# Fitting a helical minibinder to a PASTA domain-containing protein

How does a binder grip a surface that is greasy in the middle and acidic around the rim? Nonpolar side chains need shelter from water, carboxylates need water or polar partners, and exposed backbone groups accept only well-aimed hydrogen bonds. That is the problem posed by this site on a PASTA domain-containing protein. Every structure and every effect on binding described here is predicted by computation, not measured.

The target sequence, which may be a single domain of the protein: MYHGSVTLTEARNYLRSELLAVAAIVVPDQTPTVTQDVGPVGQGALSDESGPESVCTITVETGDPTTTPDPEAQIGFAAETLESRGWKVTVSEPAEGRHELTARRQGYDLTVSAQTTDWRLTLTGQTPYVDDL

The starting minibinder, 92 residues long: DDDDDDDDVEARLRYYKRKFLRYYRLLIRLFRKQAKVVRAYRAAKAAGGPGGEAAQRYLEGKLREKKRIFRKFFRKYVRYLRKYQRLKERHQ

Computed backbone of the complex, before any changes:
Amino acid sequence: MYHGSVTLTEARNYLRSELLAVAAIVVPDQTPTVTQDVGPVGQGALSDESGPESVCTITVETGDPTTTPDPEAQIGFAAETLESRGWKVTVSEPAEGRHELTARRQGYDLTVSAQTTDWRLTLTGQTPYVDDL
Amino acid sequence: DDDDDDDDVEARLRYYKRKFLRYYRLLIRLFRKQAKVVRAYRAAKAAGGPGGEAAQRYLEGKLREKKRIFRKFFRKYVRYLRKYQRLKERHQ
């Protein structure tokens, strides 16, 4: 059970700020874009669990469209960036040109994804479940 | 004299940007070399046996040293990037 004094709005703002900051470090000289900001979404819609707790999901995209994609380097750089900011990072084995990591911190979840055929780097995060008061 | 202030800020912004981009390009080159070692490590792991285990140990040591060097320059990269961002924000 998560017992922070953090509201869902505060969790959403922290997550968005982290995603944008990490994106700006991993791909400098490009402006990251929030492409998804969904929530609050309750647990009970698709779960056996019910209650007033909710999450937000945010997606940030960045990348340099003028360069040849280097997803292995980008995921490695993202891992180092996230680790330096206190995230616990797991780098997945690449499959079919898709390179990915997951990261966790204080109940937040984050996925970074890059593909060989795509210059874009995608960062998707989810807040912890927080009372939506 | 206002022109002098603006030129000084612009010159500092160009300097910080040149520095963090130089470190960024270096870090990418270092990571590409690291990626080659990771692929060799995975091949040694897949091969298995005493030879594969010996190769894994050697490559693990090589990876630790390369990560140490990478992190050293990564801190410099972030420092100059932050200096650039802070100065740009103050003079928006």

The binder lays two helices across the target's I25, P28 and F77, with basic side chains reaching toward the target's D29, D70, E72, E80 and E83. Each step mutates the incumbent, the best design so far, and is judged against it. Mutated positions always belong to the binder.

## Step 1: Y to T at position 24, L to G at 27, I to L at 28, Y to H at 77

What follows when three side chains shrink and a fourth changes shape?

Prediction: The variant ranks far lower. In the incumbent, binder Y24 and Y77 hydrogen-bond to the backbone of the target's V26 and I25, respectively, and join binder L27 around target F77. Shorter replacements may fall short of these partners, but no reliable pose emerges, and no single mutation can be blamed.

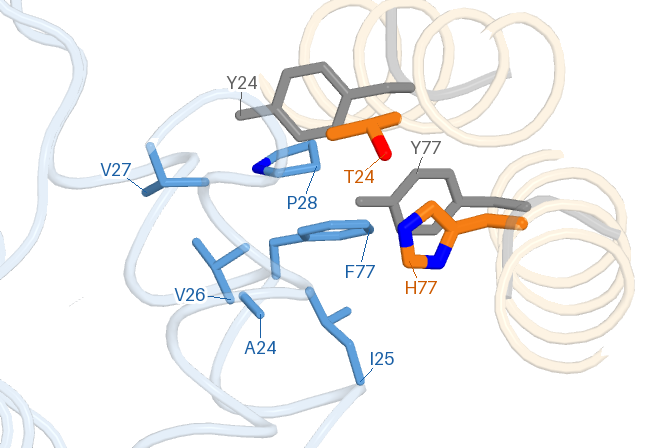
Y to T at position 24 and Y to H at 77 near target I25, V26 and F77, with old side chains gray, new ones orange and target residues blue. In every panel, a dashed line is a polar contact in that particular model; the description keeps to bonds found in a majority of the models.

## Step 2: Y to M at position 77

Can a flexible thioether stand in for a phenol on helix 2?

Prediction: This design is predicted to bind far worse, and its placement becomes uncertain. Tyrosine both donates a hydrogen bond to the backbone of target I25 and rests against target I25 and F77. Methionine keeps the greasiness but lacks the donor and the rigid ring, either of which could matter.

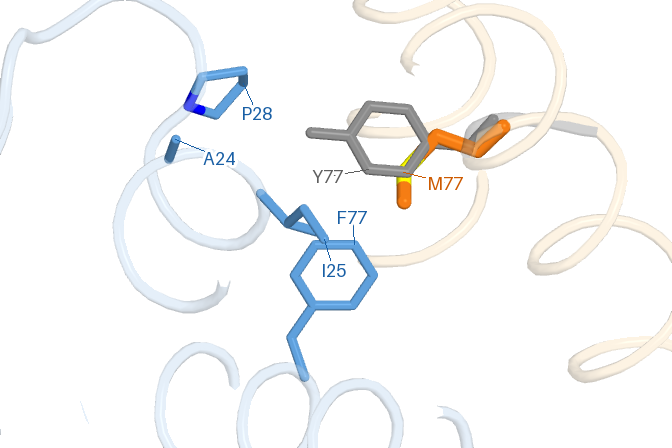
Y to M at position 77, with target A24, I25, P28 and F77.

## Step 3: R to H at position 71

How does histidine compare with arginine on helix 2?

Prediction: Predicted affinity decreases. Arginine forms salt bridges with the target's E80 and E83, whereas histidine only grazes E80. Being shorter and mostly uncharged, it is probably a poor match for this acidic patch.

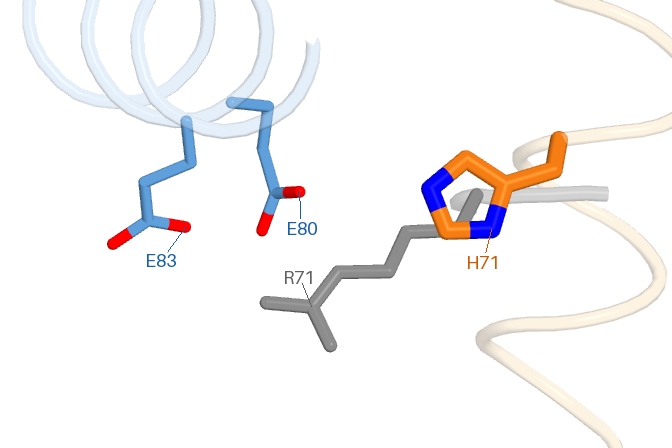
R to H at position 71, with target E80 and E83.

## Step 4: R to H at position 39

And the same exchange on helix 1?

Prediction: The ranking is essentially unchanged, so the incumbent stays. The salt bridge to target E72 disappears and histidine finds no lasting partner, but binder R42 now pairs with target E93. That may compensate, or the original bridge may simply contribute little.

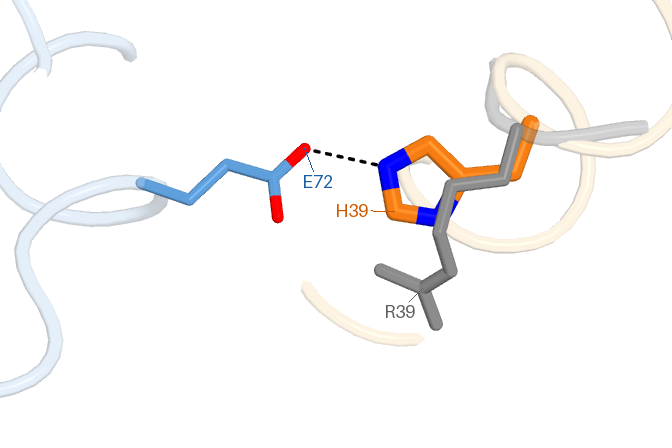
R to H at position 39, with target E72.

## Step 5: L to I at position 27, A to V at 35, F to E at 70, Y to W at 77

What comes of adding branching, an acid and a larger ring?

Prediction: A far weaker binder is expected, with no dependable pose. Binder F70 normally lies against the target's F77 and E80, so glutamate there would bring like charges together. Tryptophan at 77 cannot put a donor where tyrosine's hydroxyl sits. Both are plausible causes, and neither is isolated.

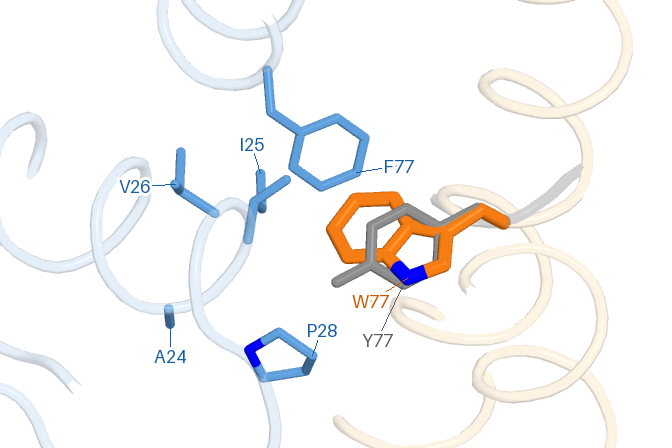
Y to W at position 77, laid onto the earlier design's pose, with target I25, V26 and F77.

## Step 6: L to G at position 27

What happens when helix 1 gives up a side chain altogether?

Prediction: The variant ranks far higher and becomes the incumbent. Leucine presses against target F77, while glycine hardly meets it. Elsewhere, binder Y77 gains contact with target P28, and binder R42 bridges to target E93. Glycine usually costs helix stability, so the gain suggests that removing bulk lets the helices seat better. This mutation was also part of step 1, showing how a group can conceal a useful change.

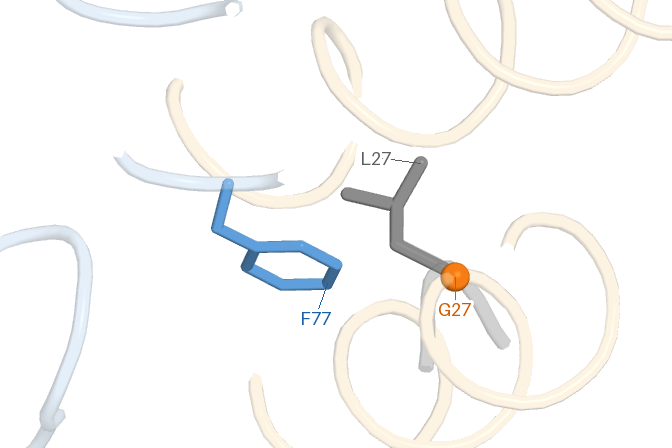
L to G at position 27, with target F77.

## Step 7: L to Q at position 21, Y to R at 24, F to Y at 31, G to S at 52

How does the design respond to four more polar residues?

Prediction: It is predicted to bind better, and all four mutations carry forward. Binder R24 keeps tyrosine's hydrogen bond to the backbone of target V26 and its contacts with target P28 and F77, consistent with a long stem ending in a donor. Binder Y31 covers the target's E72, A73 and G76 as phenylalanine did. Positions 21 and 52 stay clear of the target. With so little change at the mutated sites, the contacts do not reveal the source of the gain.

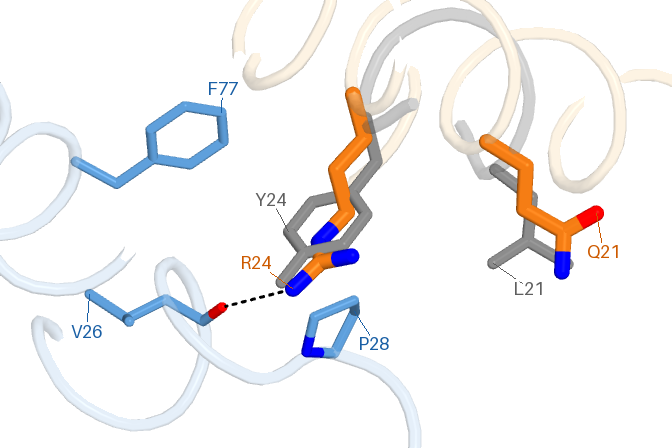
Y to R at position 24 and L to Q at 21, with target V26, P28 and F77.

## Step 8: Y to Q at position 77

Can an amide do the work of a phenol?

Prediction: The design ranks far worse. Although glutamine can donate hydrogen bonds, it makes none to target I25 and only brushes target F77. Binder K17 also loses its salt bridge to target D29. Together with step 2, this suggests that neither greasiness nor polarity alone replaces tyrosine's shape and reach.

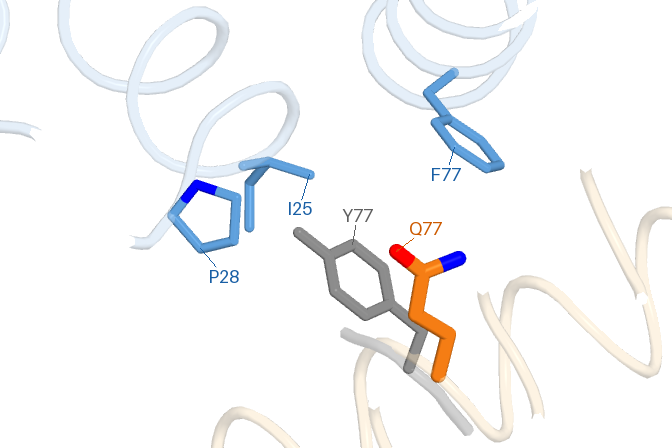
Y to Q at position 77, with target I25, P28 and F77.

## Step 9: K to R at position 17, R to E at 24, I to L at 28, R to E at 32

What do two conservative swaps and two charge reversals do to helix 1?

Prediction: Predicted affinity decreases sharply, and the complex has no trustworthy pose. Glutamate at 24 cannot donate to the backbone of target V26, and glutamate at 32 cannot keep arginine's salt bridge with target D70. The added negative charge may also repel this acidic surface, though the effects cannot be separated here.

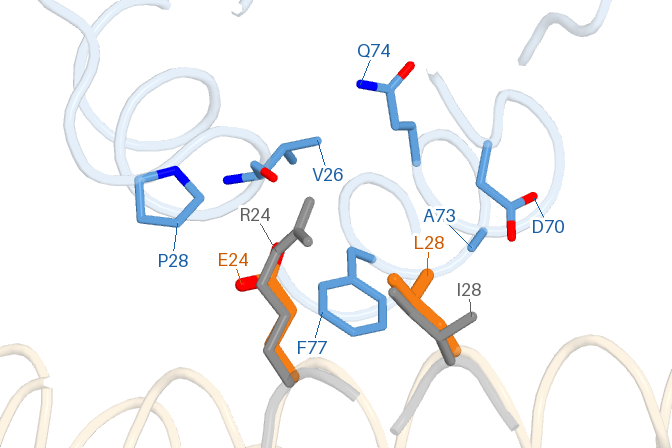
R to E at position 24 and I to L at 28, laid onto the earlier design's pose, with target V26, P28, A73 and F77.

## Step 10: R to K at position 39, F to H at 74, Y to F at 77, V to L at 78

Are replacements from similar chemical families interchangeable?

Prediction: This variant is expected to be a much weaker binder. Phenylalanine at 77 still touches the target's I25 and F77 but loses the backbone hydrogen bond. Histidine at 74 gains a hydrogen bond to target T81 while leaving target I25, which binder L78 now contacts. Binder K39 lets go of target E72. The missing hydroxyl fits the earlier results at 77, but other mutations may share the blame.

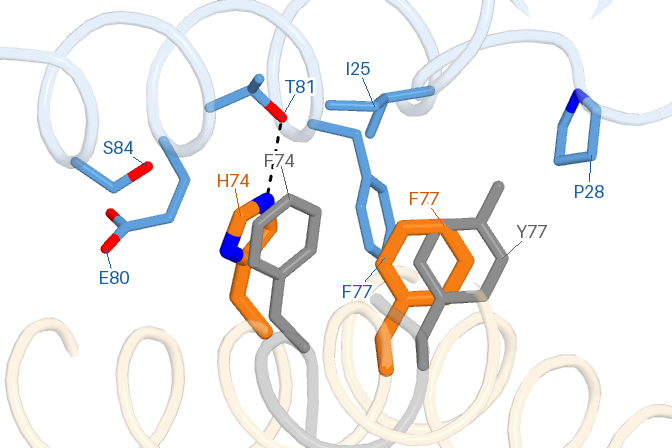
F to H at position 74 and Y to F at 77, with target I25, F77, E80 and T81.

## Step 11: I to V at position 28, R to W at 32, F to K at 70, L to Y at 81

What if rings and charges are redistributed across both helices?

Prediction: The result ranks far lower, with no convincing pose. Lysine at 70 removes a ring from beside target F77, and tyrosine at 81 may crowd the target's I25 and P28, where leucine fits. Tryptophan at 32 also gives up the charge that pairs with target D70. The individual costs remain unknown.

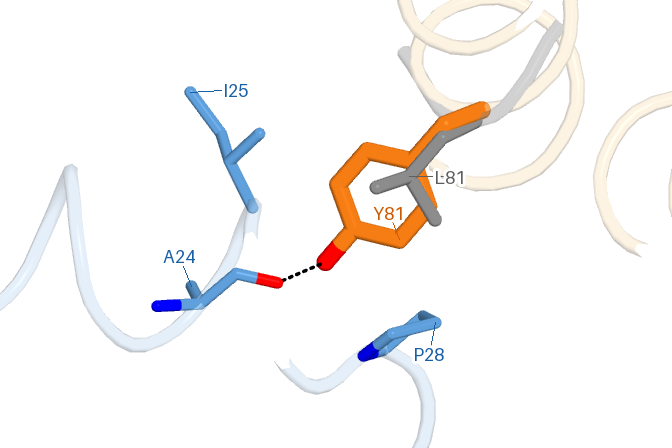
L to Y at position 81, with target A24, I25 and P28.

## Step 12: I to S at position 28

How does a small polar residue fare in place of a branched hydrocarbon?

Prediction: Predicted affinity holds about level, and the incumbent stays. Isoleucine sits against the target's A73 and F77, which serine merely skims. Binder F70 gains contact with target G76 while several helix 1 contacts fade, so bulk at 28 appears dispensable.

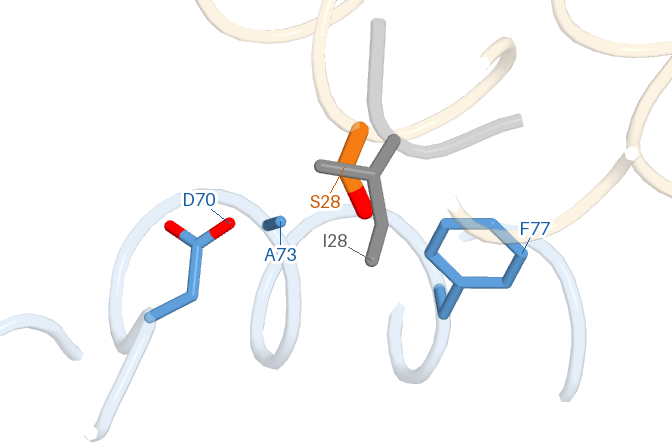
I to S at position 28, with target D70, A73 and F77.

## Step 13: Q to M at position 85

What does a nonpolar residue do late in helix 2?

Prediction: The design ranks about the same and is not adopted. Glutamine only grazes target A24, and methionine has no persistent contact, so this position probably contributes little.

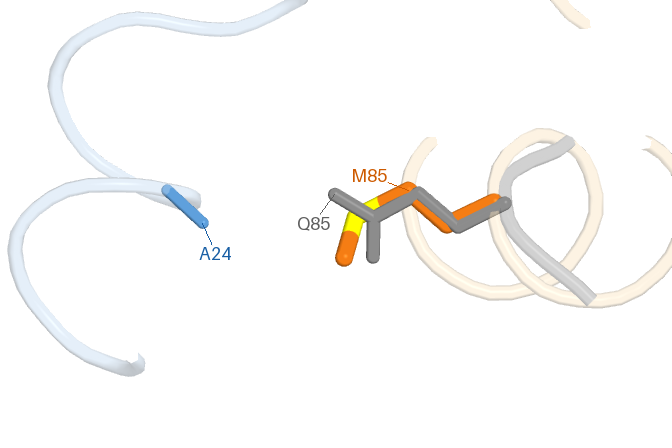
Q to M at position 85, with target A24.

## Step 14: I to S at position 28, V to M at 38, R to E at 82, Q to M at 85

What happens when the previous two mutations join two new ones?

Prediction: The combination ranks higher and becomes the incumbent. Binder M38 lightly touches target V91, and glutamate at 82 removes a positive charge that lay near target R85. Binder R42 trades its salt bridge with target E93 for a hydrogen bond to the backbone of V91, and binder Y84 hydrogen-bonds to target D29. The mutations at 28 and 85 were neutral alone, which points to 38, 82 or a joint effect.

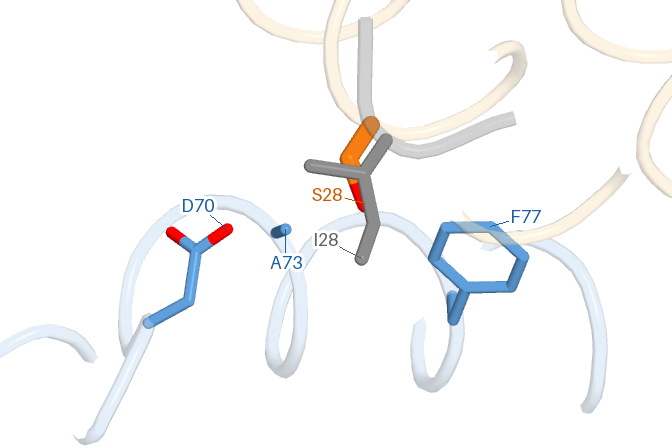
I to S at position 28, with target D70, A73 and F77.

## Step 15: G to F at position 27, S to F at 28, R to Y at 39, R to K at 71

What do three added rings and a lysine bring?

Prediction: The variant is predicted to bind much worse. Both new phenylalanines contact target F77 and its neighbors, but binder F70 loses target G76 and F77, and binder L81 loses target P28. Binder K71 retains the bridges to target E80 and E83, while binder Y39 scarcely meets target E72. Bulk on helix 1 may displace helix 2, an inference consistent with step 6 but not isolated here.

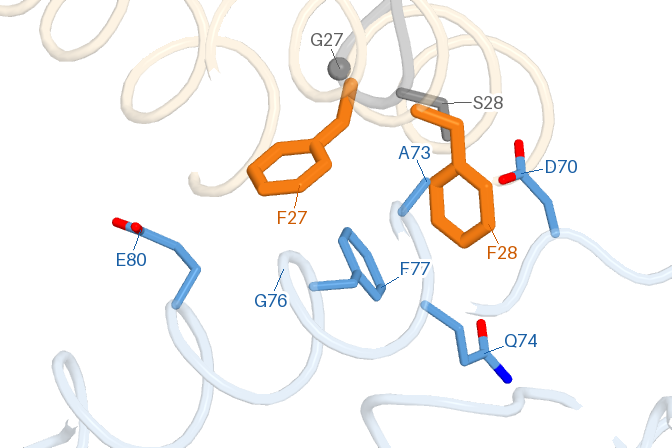
G to F at position 27 and S to F at 28, with target A73, Q74, G76 and F77.

## Step 16: R to E at position 32

What does this charge reversal do by itself?

Prediction: The ranking hardly moves, leaving the incumbent in place. By now binder R32 no longer bridges to target D70, and arginine and glutamate alike only brush target E72. The reversal probably costs little because there is no pairing left to break, which was not so in step 9.

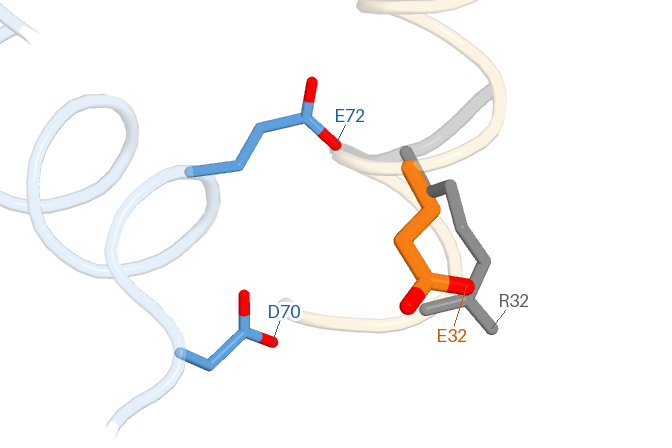
R to E at position 32, with target D70 and E72.

## Step 17: F to I at position 70

Can a branched hydrocarbon replace an aromatic ring on helix 2?

Prediction: Predicted affinity decreases greatly. Phenylalanine spans the target's G76, F77 and E80, whereas isoleucine reaches only E80. Hydrophobicity alone seems insufficient, since a broad, flat ring can cover surface exposed by the target's glycine. Steps 5 and 11 fit this reading.

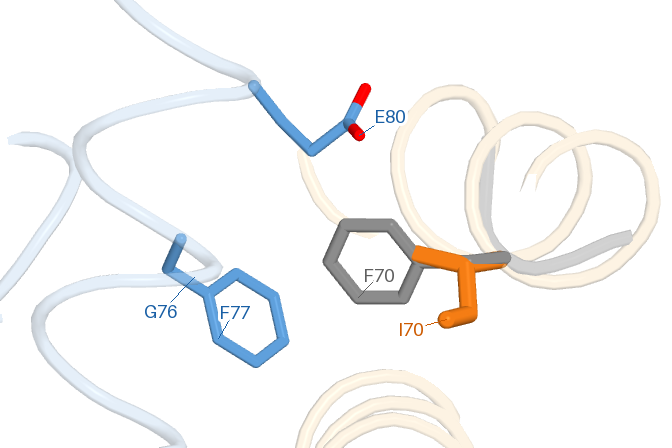
F to I at position 70, with target G76, F77 and E80.

## What this target wants

The best design comes from step 14 and carries the mutations of steps 6, 7 and 14. It ranks far higher than the start, and its interface is predicted with confidence.

Its sequence: DDDDDDDDVEARLRYYKRKFQRYRRLGSRLYRKQAKVMRAYRAAKAAGGPGSEAAQRYLEGKLREKKRIFRKFFRKYVRYLEKYMRLKERHQ

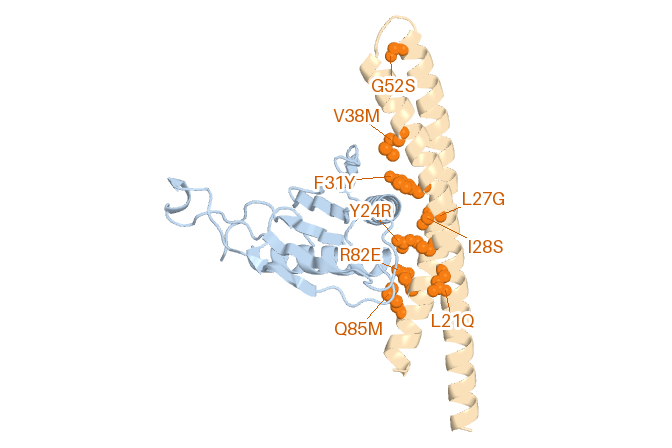
The whole final complex, with the target pale blue, the binder pale orange and side chains that differ from the start as orange spheres.

The predictions favor a close fit around target F77. The clearest requirements are tyrosine at binder position 77, pairing a ring with a hydrogen bond to the backbone of target I25, and phenylalanine at 70. Glycine is favored over leucine at 27, and 28 can be small. Position 24 accommodates a long donor, arginine or tyrosine, directed at the backbone of target V26. Binder F20, Y31, F74 and L81 complete the packing, though none is tested alone.

At the rim, the predictions favor a long positive side chain at binder position 71, facing target E80 and E83. Binder K17 and K88 pair with target D29 in the model, while positions 32, 39 and 85 tolerate the single mutations tried.

The predictions argue against replacing the rings at 70 or 77 and, less directly, against bulk at 27 or acids at 24 and 70. They favor leaving the helices room to seat together over filling every gap.